Reshaping an antibody against an excisionase family protein

The target is an excisionase family DNA binding protein from Eubacteriales, possibly a single domain of it.

Target sequence: MMEMYTVAEVSKKLRVRKSFVYELIYTRRLKALKLSERRIRIPSTALDEFIEKFSEEDEEEKGNYKAAGK

The starting binder is an antibody Fv: VH: QVQLKESGPDLVQPSQTLSLTCTVSGFPVSKYRMHWVRQPPGKGLEWVGTLFDNGATLYNSALKSRLSISRDTSKNQVFLKLSSLETEDTAMYYCTRDPAGFSDELYIAYWGQGTSVTVSS VL: DIQMTQTTSSLSASLGDRVTFSCRASQDIDDDLNWYQQKPDGTVKLLIFYASNLYSGVPSRFSGSGSGTDYSLTIANLEQEDFATYFCQQGYRGPWTFGSGTKLEIK

The site is a largely helical surface bearing Phe20, Tyr22, Glu23, Tyr26 and Thr27, flanked by loop residues Arg17 and Arg29. Target residues have no prefix, H: and L: mark the antibody's heavy and light chains, and numbering is sequential along each chain. All structures and outcomes here are computed, and none is measured. Each mutant is built on and compared with the incumbent, the best design so far.

Problem: H:Leu58 in CDR-H2 rests on Tyr26, and L:Tyr92 in CDR-L3 on Lys18 and Tyr22. What does H:L58K/L:Y92F do?

Solution: The modelled interface improves, and this mutant becomes the incumbent. Both new side chains keep the old contacts, suggesting that lysine's hydrocarbon stem and a ring without a hydroxyl suffice. Tyr26 trades its contacts with L:Gly94 and L:Trp96 for a hydrogen bond to the H:Thr57 backbone, and H:Phe102 reaches Phe50. Neither swap can be credited alone.

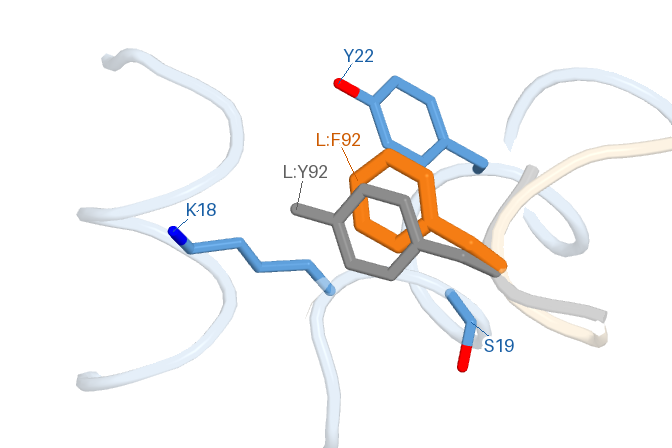
L:Y92F beside Lys18, Ser19 and Tyr22, with the old side chain gray, the new orange and target residues blue. Throughout, dashed lines are the polar contacts of just the one model drawn; a bond that most other predictions lack is treated as absent in the text.

Problem: In CDR-H3, H:Phe102 nestles among Phe20, Leu24, Arg29, Phe50 and Phe54, while H:Ser103 grazes Phe20. How does H:F102M/H:S103N fare?

Solution: The modelled interface deteriorates sharply. Neither new residue holds a steady target contact. Flexible methionine probably fills this aromatic pocket less well than a flat ring.

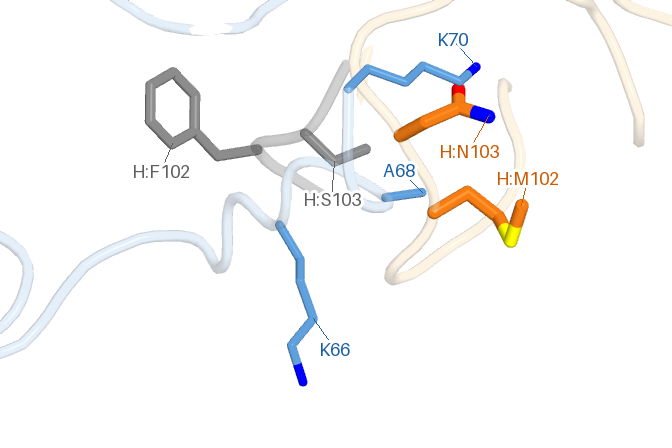
H:F102M/H:S103N with Lys66, Ala68 and Lys70, the old binder overlaid on the new pose.

Problem: L:Gln27 in CDR-L1 has no lasting target contact. L:Arg93 lies against Tyr22, near the like-charged Lys34, and binds Glu37 through a salt bridge and a backbone hydrogen bond. What follows from L:Q27W/L:R93I?

Solution: The pair is predicted to be tolerated, without gain, so the incumbent stays. Tryptophan brushes Arg38, and isoleucine keeps only the Tyr22 packing. The Glu37 links seem dispensable, perhaps offset by relief of the repulsion with Lys34.

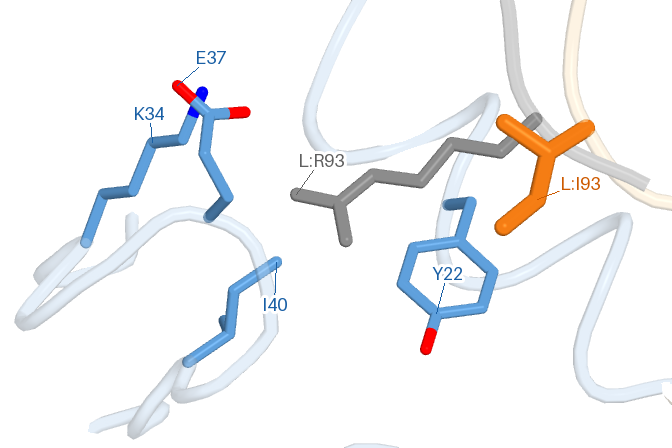
L:R93I with Tyr22, Lys34, Glu37 and Ile40.

Problem: H:Asn54 hydrogen-bonds to the Thr27 backbone and touches Arg29, while the H:Thr57 backbone bonds to Tyr26. What about H:N54M/H:T57R?

Solution: This is predicted to be very damaging, and no reliable pose emerges. Methionine cannot replace the amide's hydrogen bond, one plausible cause.

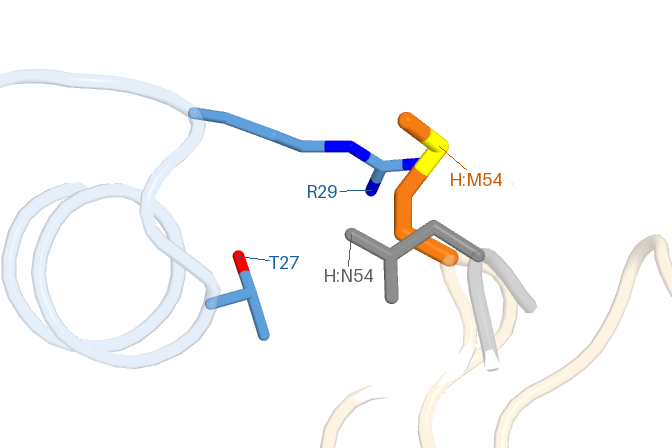
H:N54M with Thr27 and Arg29, on the incumbent's pose.

Problem: H:Phe52 covers Glu23, Tyr26 and Thr27, and H:Phe102 occupies the pocket by Phe20. What does H:F52L/H:F102M bring?

Solution: The modelled interface deteriorates severely, leaving the binding mode uncertain. Both swaps keep hydrophobicity but remove a ring, so shape probably matters.

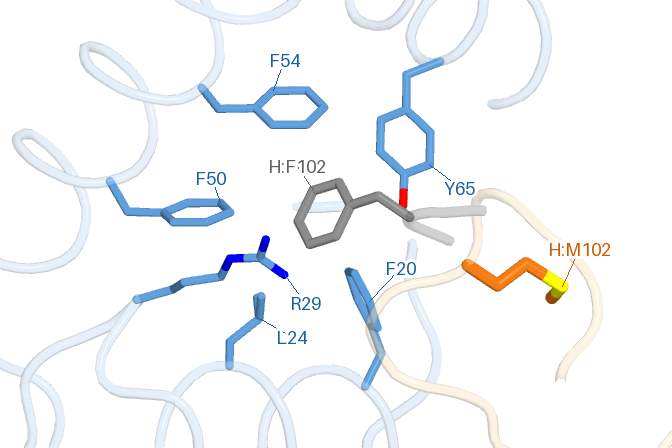
H:F102M with Phe20, Leu24, Arg29, Phe50, Phe54 and Tyr65, on the incumbent's pose.

Problem: H:Asn54 meets Thr27 and Arg29, and L:Arg93 meets Tyr22 and Glu37. How does H:N54L/L:R93K compare?

Solution: Heavy damage is predicted, with no trustworthy placement. Since position L:93 has accepted isoleucine, suspicion falls on losing the asparagine's hydrogen bond.

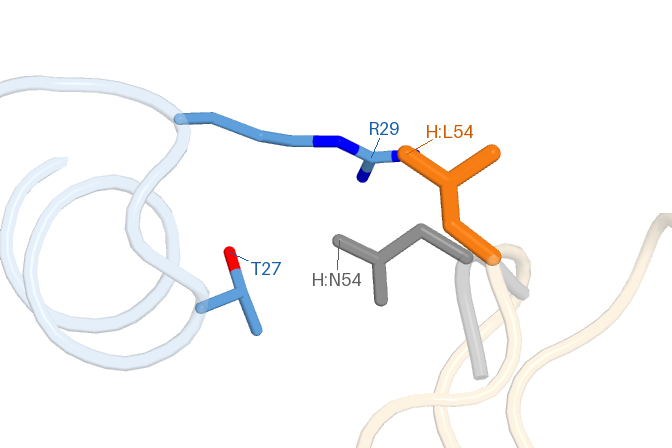
H:N54L with Thr27 and Arg29, on the incumbent's pose.

Problem: H:Asp53 forms a salt bridge with Arg29, though it sits near the acidic Glu23. L:Phe92 leans on Lys18 and Tyr22. What happens with H:D53L/L:F92V?

Solution: The modelled interface deteriorates greatly and the pose is unresolved. Losing the charge pair, the ring's reach or both could explain it.

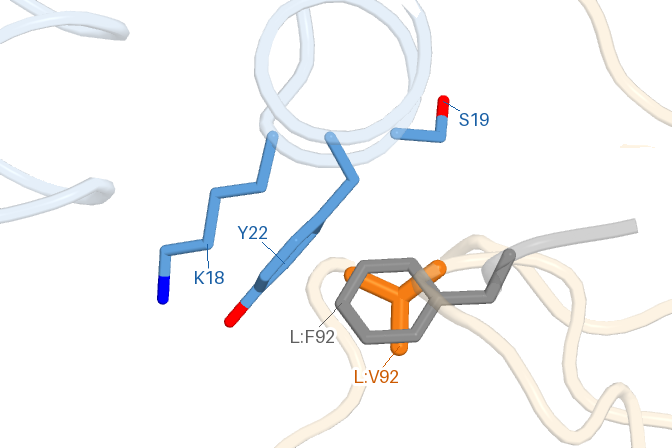
L:F92V with Lys18, Ser19 and Tyr22.

Problem: H:Asp104 touches Val16 and Phe20 and hydrogen-bonds to the Arg17 backbone. L:Gly91 just skims Ser19. What does H:D104Y/L:G91L do?

Solution: It is predicted to be highly damaging, with no dependable pose. Both swaps add bulk, which may crowd the target around Ser19.

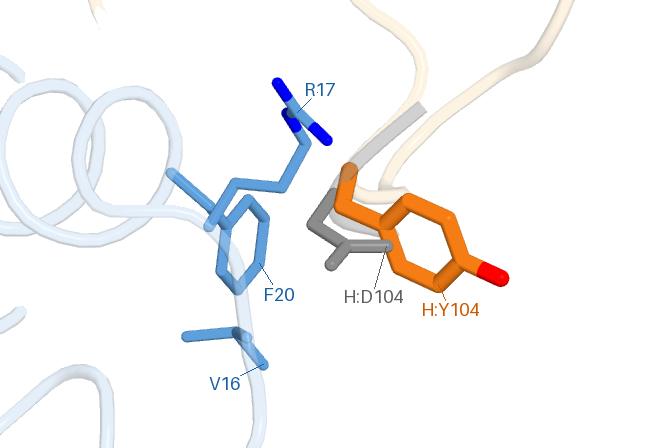
H:D104Y with Val16, Arg17 and Phe20.

Problem: H:Arg33 in CDR-H1 makes a salt bridge with Glu23, and H:Ser103 lightly touches Phe20. What comes of H:R33T/H:S103T?

Solution: A steep deterioration is modelled, and the antibody finds no clear position. Short, neutral threonine at H:33 probably leaves Glu23 without a partner.

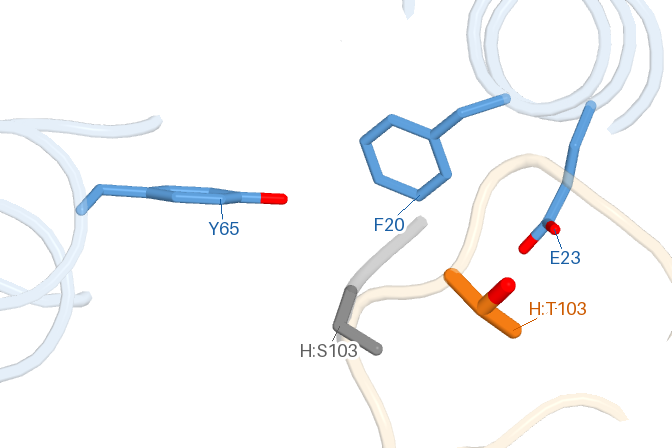
H:S103T with Phe20, Glu23 and Tyr65, on the incumbent's pose.

Problem: H:Leu106 lies against Ser19 and Phe20, and L:Phe92 against Lys18 and Tyr22. How does H:L106P/L:F92H fare?

Solution: The modelled interface deteriorates markedly, without a credible pose. Proline may distort CDR-H3, and the smaller, more polar histidine may pack poorly.

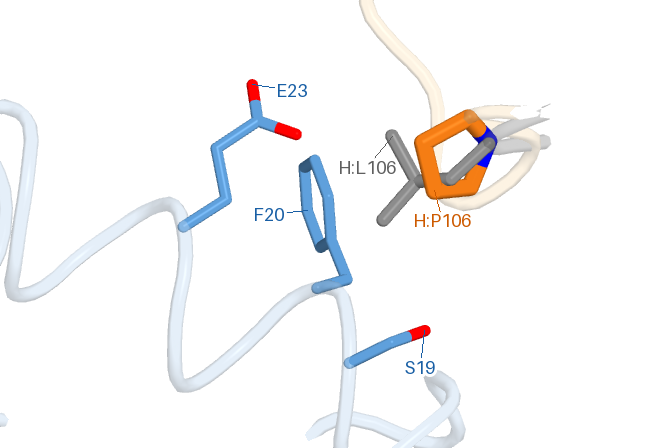
H:L106P with Ser19, Phe20 and Glu23, on the incumbent's pose.

Problem: H:Asp53 pairs with Arg29, which also borders the pocket holding H:Phe102. What is the effect of H:D53R/H:F102L?

Solution: The prediction is severely damaging, and the pose is in doubt. Arginine could repel Arg29, while leucine may underfill the pocket.

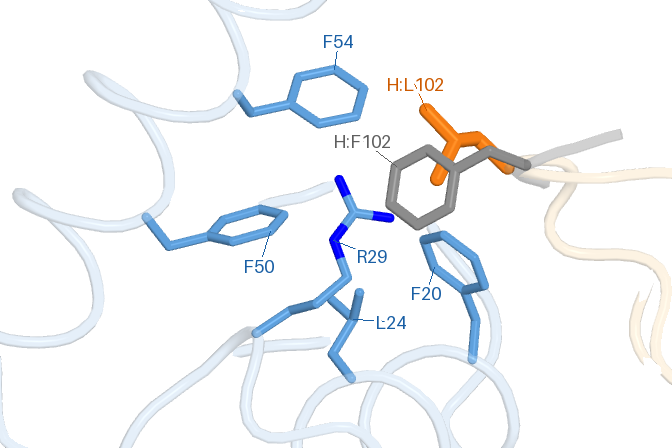
H:F102L with Phe20, Leu24, Arg29, Phe50 and Phe54.

Problem: The backbone of L:Asp30 hydrogen-bonds to Arg17, and L:Arg93 spans Tyr22 and Glu37. What about L:D30R/L:R93K?

Solution: The modelled interface deteriorates badly, with no settled arrangement. A backbone bond could survive the swap, so the contacts offer no direct explanation, though new positive charge near Arg17 may hurt.

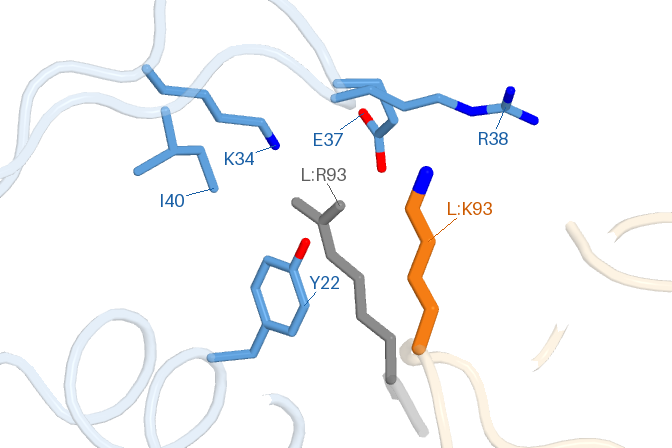
L:R93K with Tyr22, Lys34, Glu37, Arg38 and Ile40, on the incumbent's pose.

Problem: H:Phe52 sits over Glu23, Tyr26 and Thr27, and H:Ser103 at the edge of Phe20. What does H:F52M/H:S103Y yield?

Solution: Major damage is predicted, and the complex cannot be placed reliably. Methionine lacks the ring's broad face, and tyrosine may be too large.

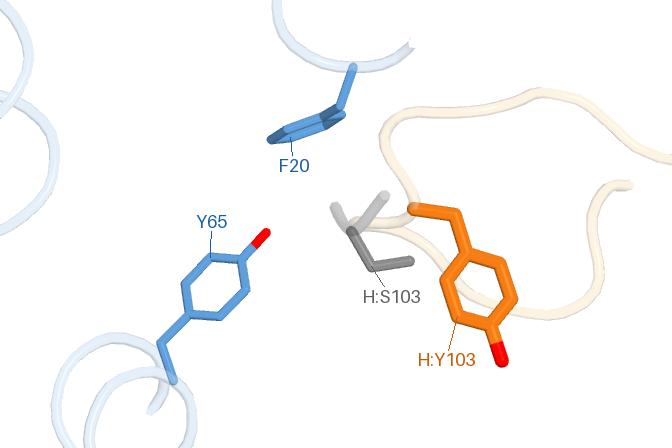
H:S103Y with Phe20 and Tyr65, on the incumbent's pose.

Problem: H:Phe52 contacts the helix around Tyr26, and L:Asp30 contacts Arg17 by its backbone. How does H:F52L/L:D30E compare?

Solution: Here the modelled interface deteriorates drastically, with no convincing pose. Glutamate preserves the charge, making the lost ring the likelier cause, though that is unproven.

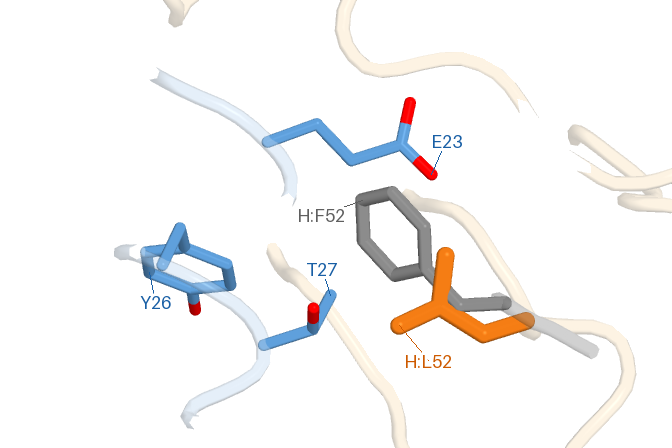
H:F52L with Glu23, Tyr26 and Thr27, on the incumbent's pose.

Problem: H:Phe52 lies against Glu23, Tyr26 and Thr27, and L:Arg93 against Tyr22 and Glu37. What follows from H:F52M/L:R93M?

Solution: The pair is predicted to be strongly damaging and gives no firm pose. Every mutant lacking H:Phe52 fares this way whatever the accompanying swap, which points to a need for its ring.

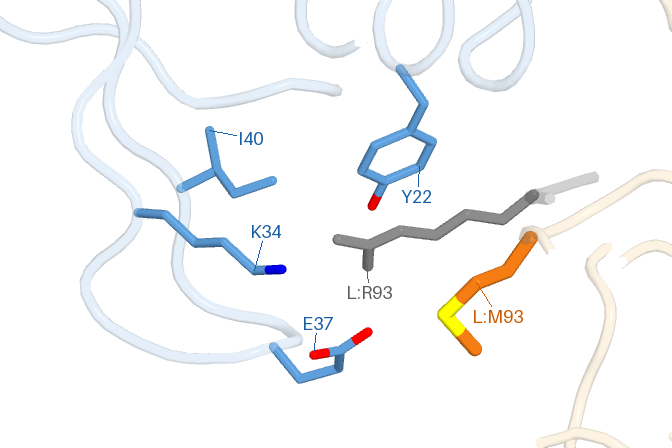
L:R93M with Tyr22, Lys34, Glu37 and Ile40, on the incumbent's pose.

Problem: H:Ala56 in CDR-H2 touches Thr27, while L:Pro95 in CDR-L3 has no steady target contact. What does H:A56V/L:P95G do?

Solution: This is predicted to be advantageous, and the mutant takes over as incumbent. Valine reaches Tyr26 as well as Thr27, plausibly filling spare room. Glycine makes no stable contact but may relax its loop, where L:Arg93 gains a hydrogen bond to Tyr22 and no longer sits close to Lys34. The two contributions cannot be separated.

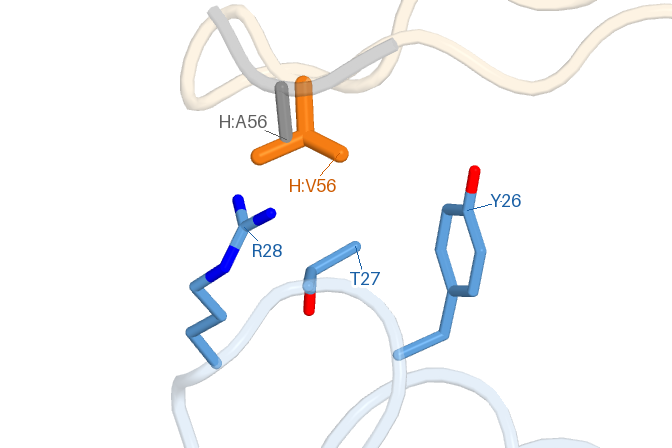
H:A56V with Tyr26, Thr27 and Arg28.

Problem: H:Ser103 grazes Phe20, and L:Tyr50 in CDR-L2 rests against Arg17. How does H:S103L/L:Y50S fare?

Solution: The modelled interface deteriorates, and the incumbent stands. Leucine still only brushes Phe20, and serine scarcely reaches Arg17. The lost packing between ring and arginine is the likely cost.

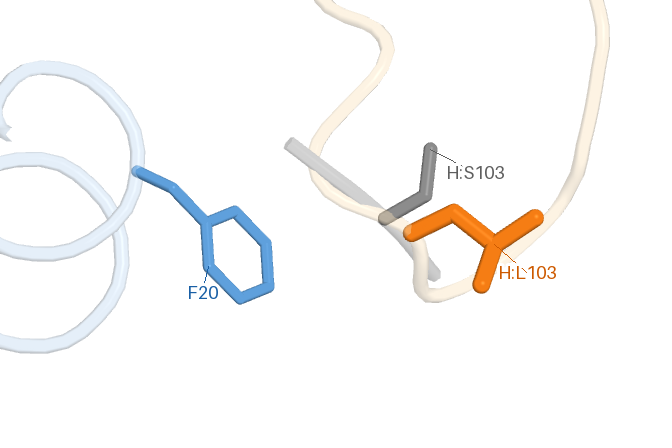
H:S103L beside Phe20.

The best design overall carries H:A56V/H:L58K/L:Y92F/L:P95G. Its interface is confidently modelled and predicted to be far better than the starting one.

Final sequence: VH: QVQLKESGPDLVQPSQTLSLTCTVSGFPVSKYRMHWVRQPPGKGLEWVGTLFDNGVTKYNSALKSRLSISRDTSKNQVFLKLSSLETEDTAMYYCTRDPAGFSDELYIAYWGQGTSVTVSS VL: DIQMTQTTSSLSASLGDRVTFSCRASQDIDDDLNWYQQKPDGTVKLLIFYASNLYSGVPSRFSGSGSGTDYSLTIANLEQEDFATYFCQQGFRGGWTFGSGTKLEIK

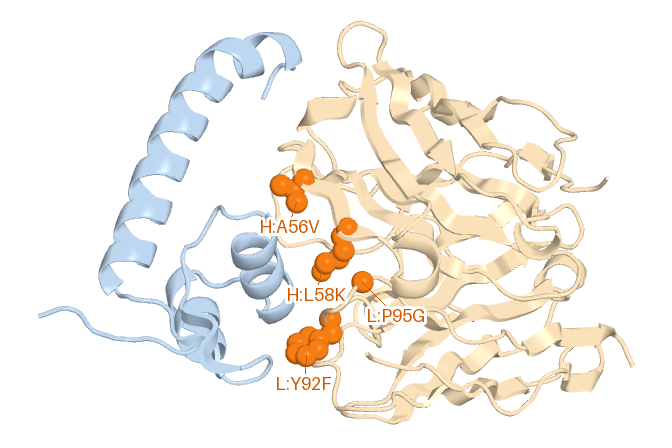
The final complex, target pale blue and binder pale orange, with side chains that differ from the start as orange spheres.

Because all swaps come in pairs, single-position preferences remain inferences. The predictions favor aromatic rings at H:102, in the pocket lined by Phe20, Leu24, Phe50 and Phe54, and at H:52, over Glu23, Tyr26 and Thr27. They also favor L:Phe92 on Tyr22 and L:Tyr50 on Arg17, with H:Val56 and H:Lys58 against Tyr26 and H:Leu106 against Phe20.

Around this packing, they favor matched polar partners: H:Arg33 for Glu23, H:Asp53 for Arg29, H:Asn54 for the Thr27 backbone, and H:Asp104 and L:Asp32 by Arg17. Position L:93 appears to have some latitude, and enlarging H:Ser103 shows no benefit. The predictions argue against trading rings for aliphatic side chains, removing or reversing the heavy chain's paired charges, adding bulk near Ser19 and putting proline at H:106.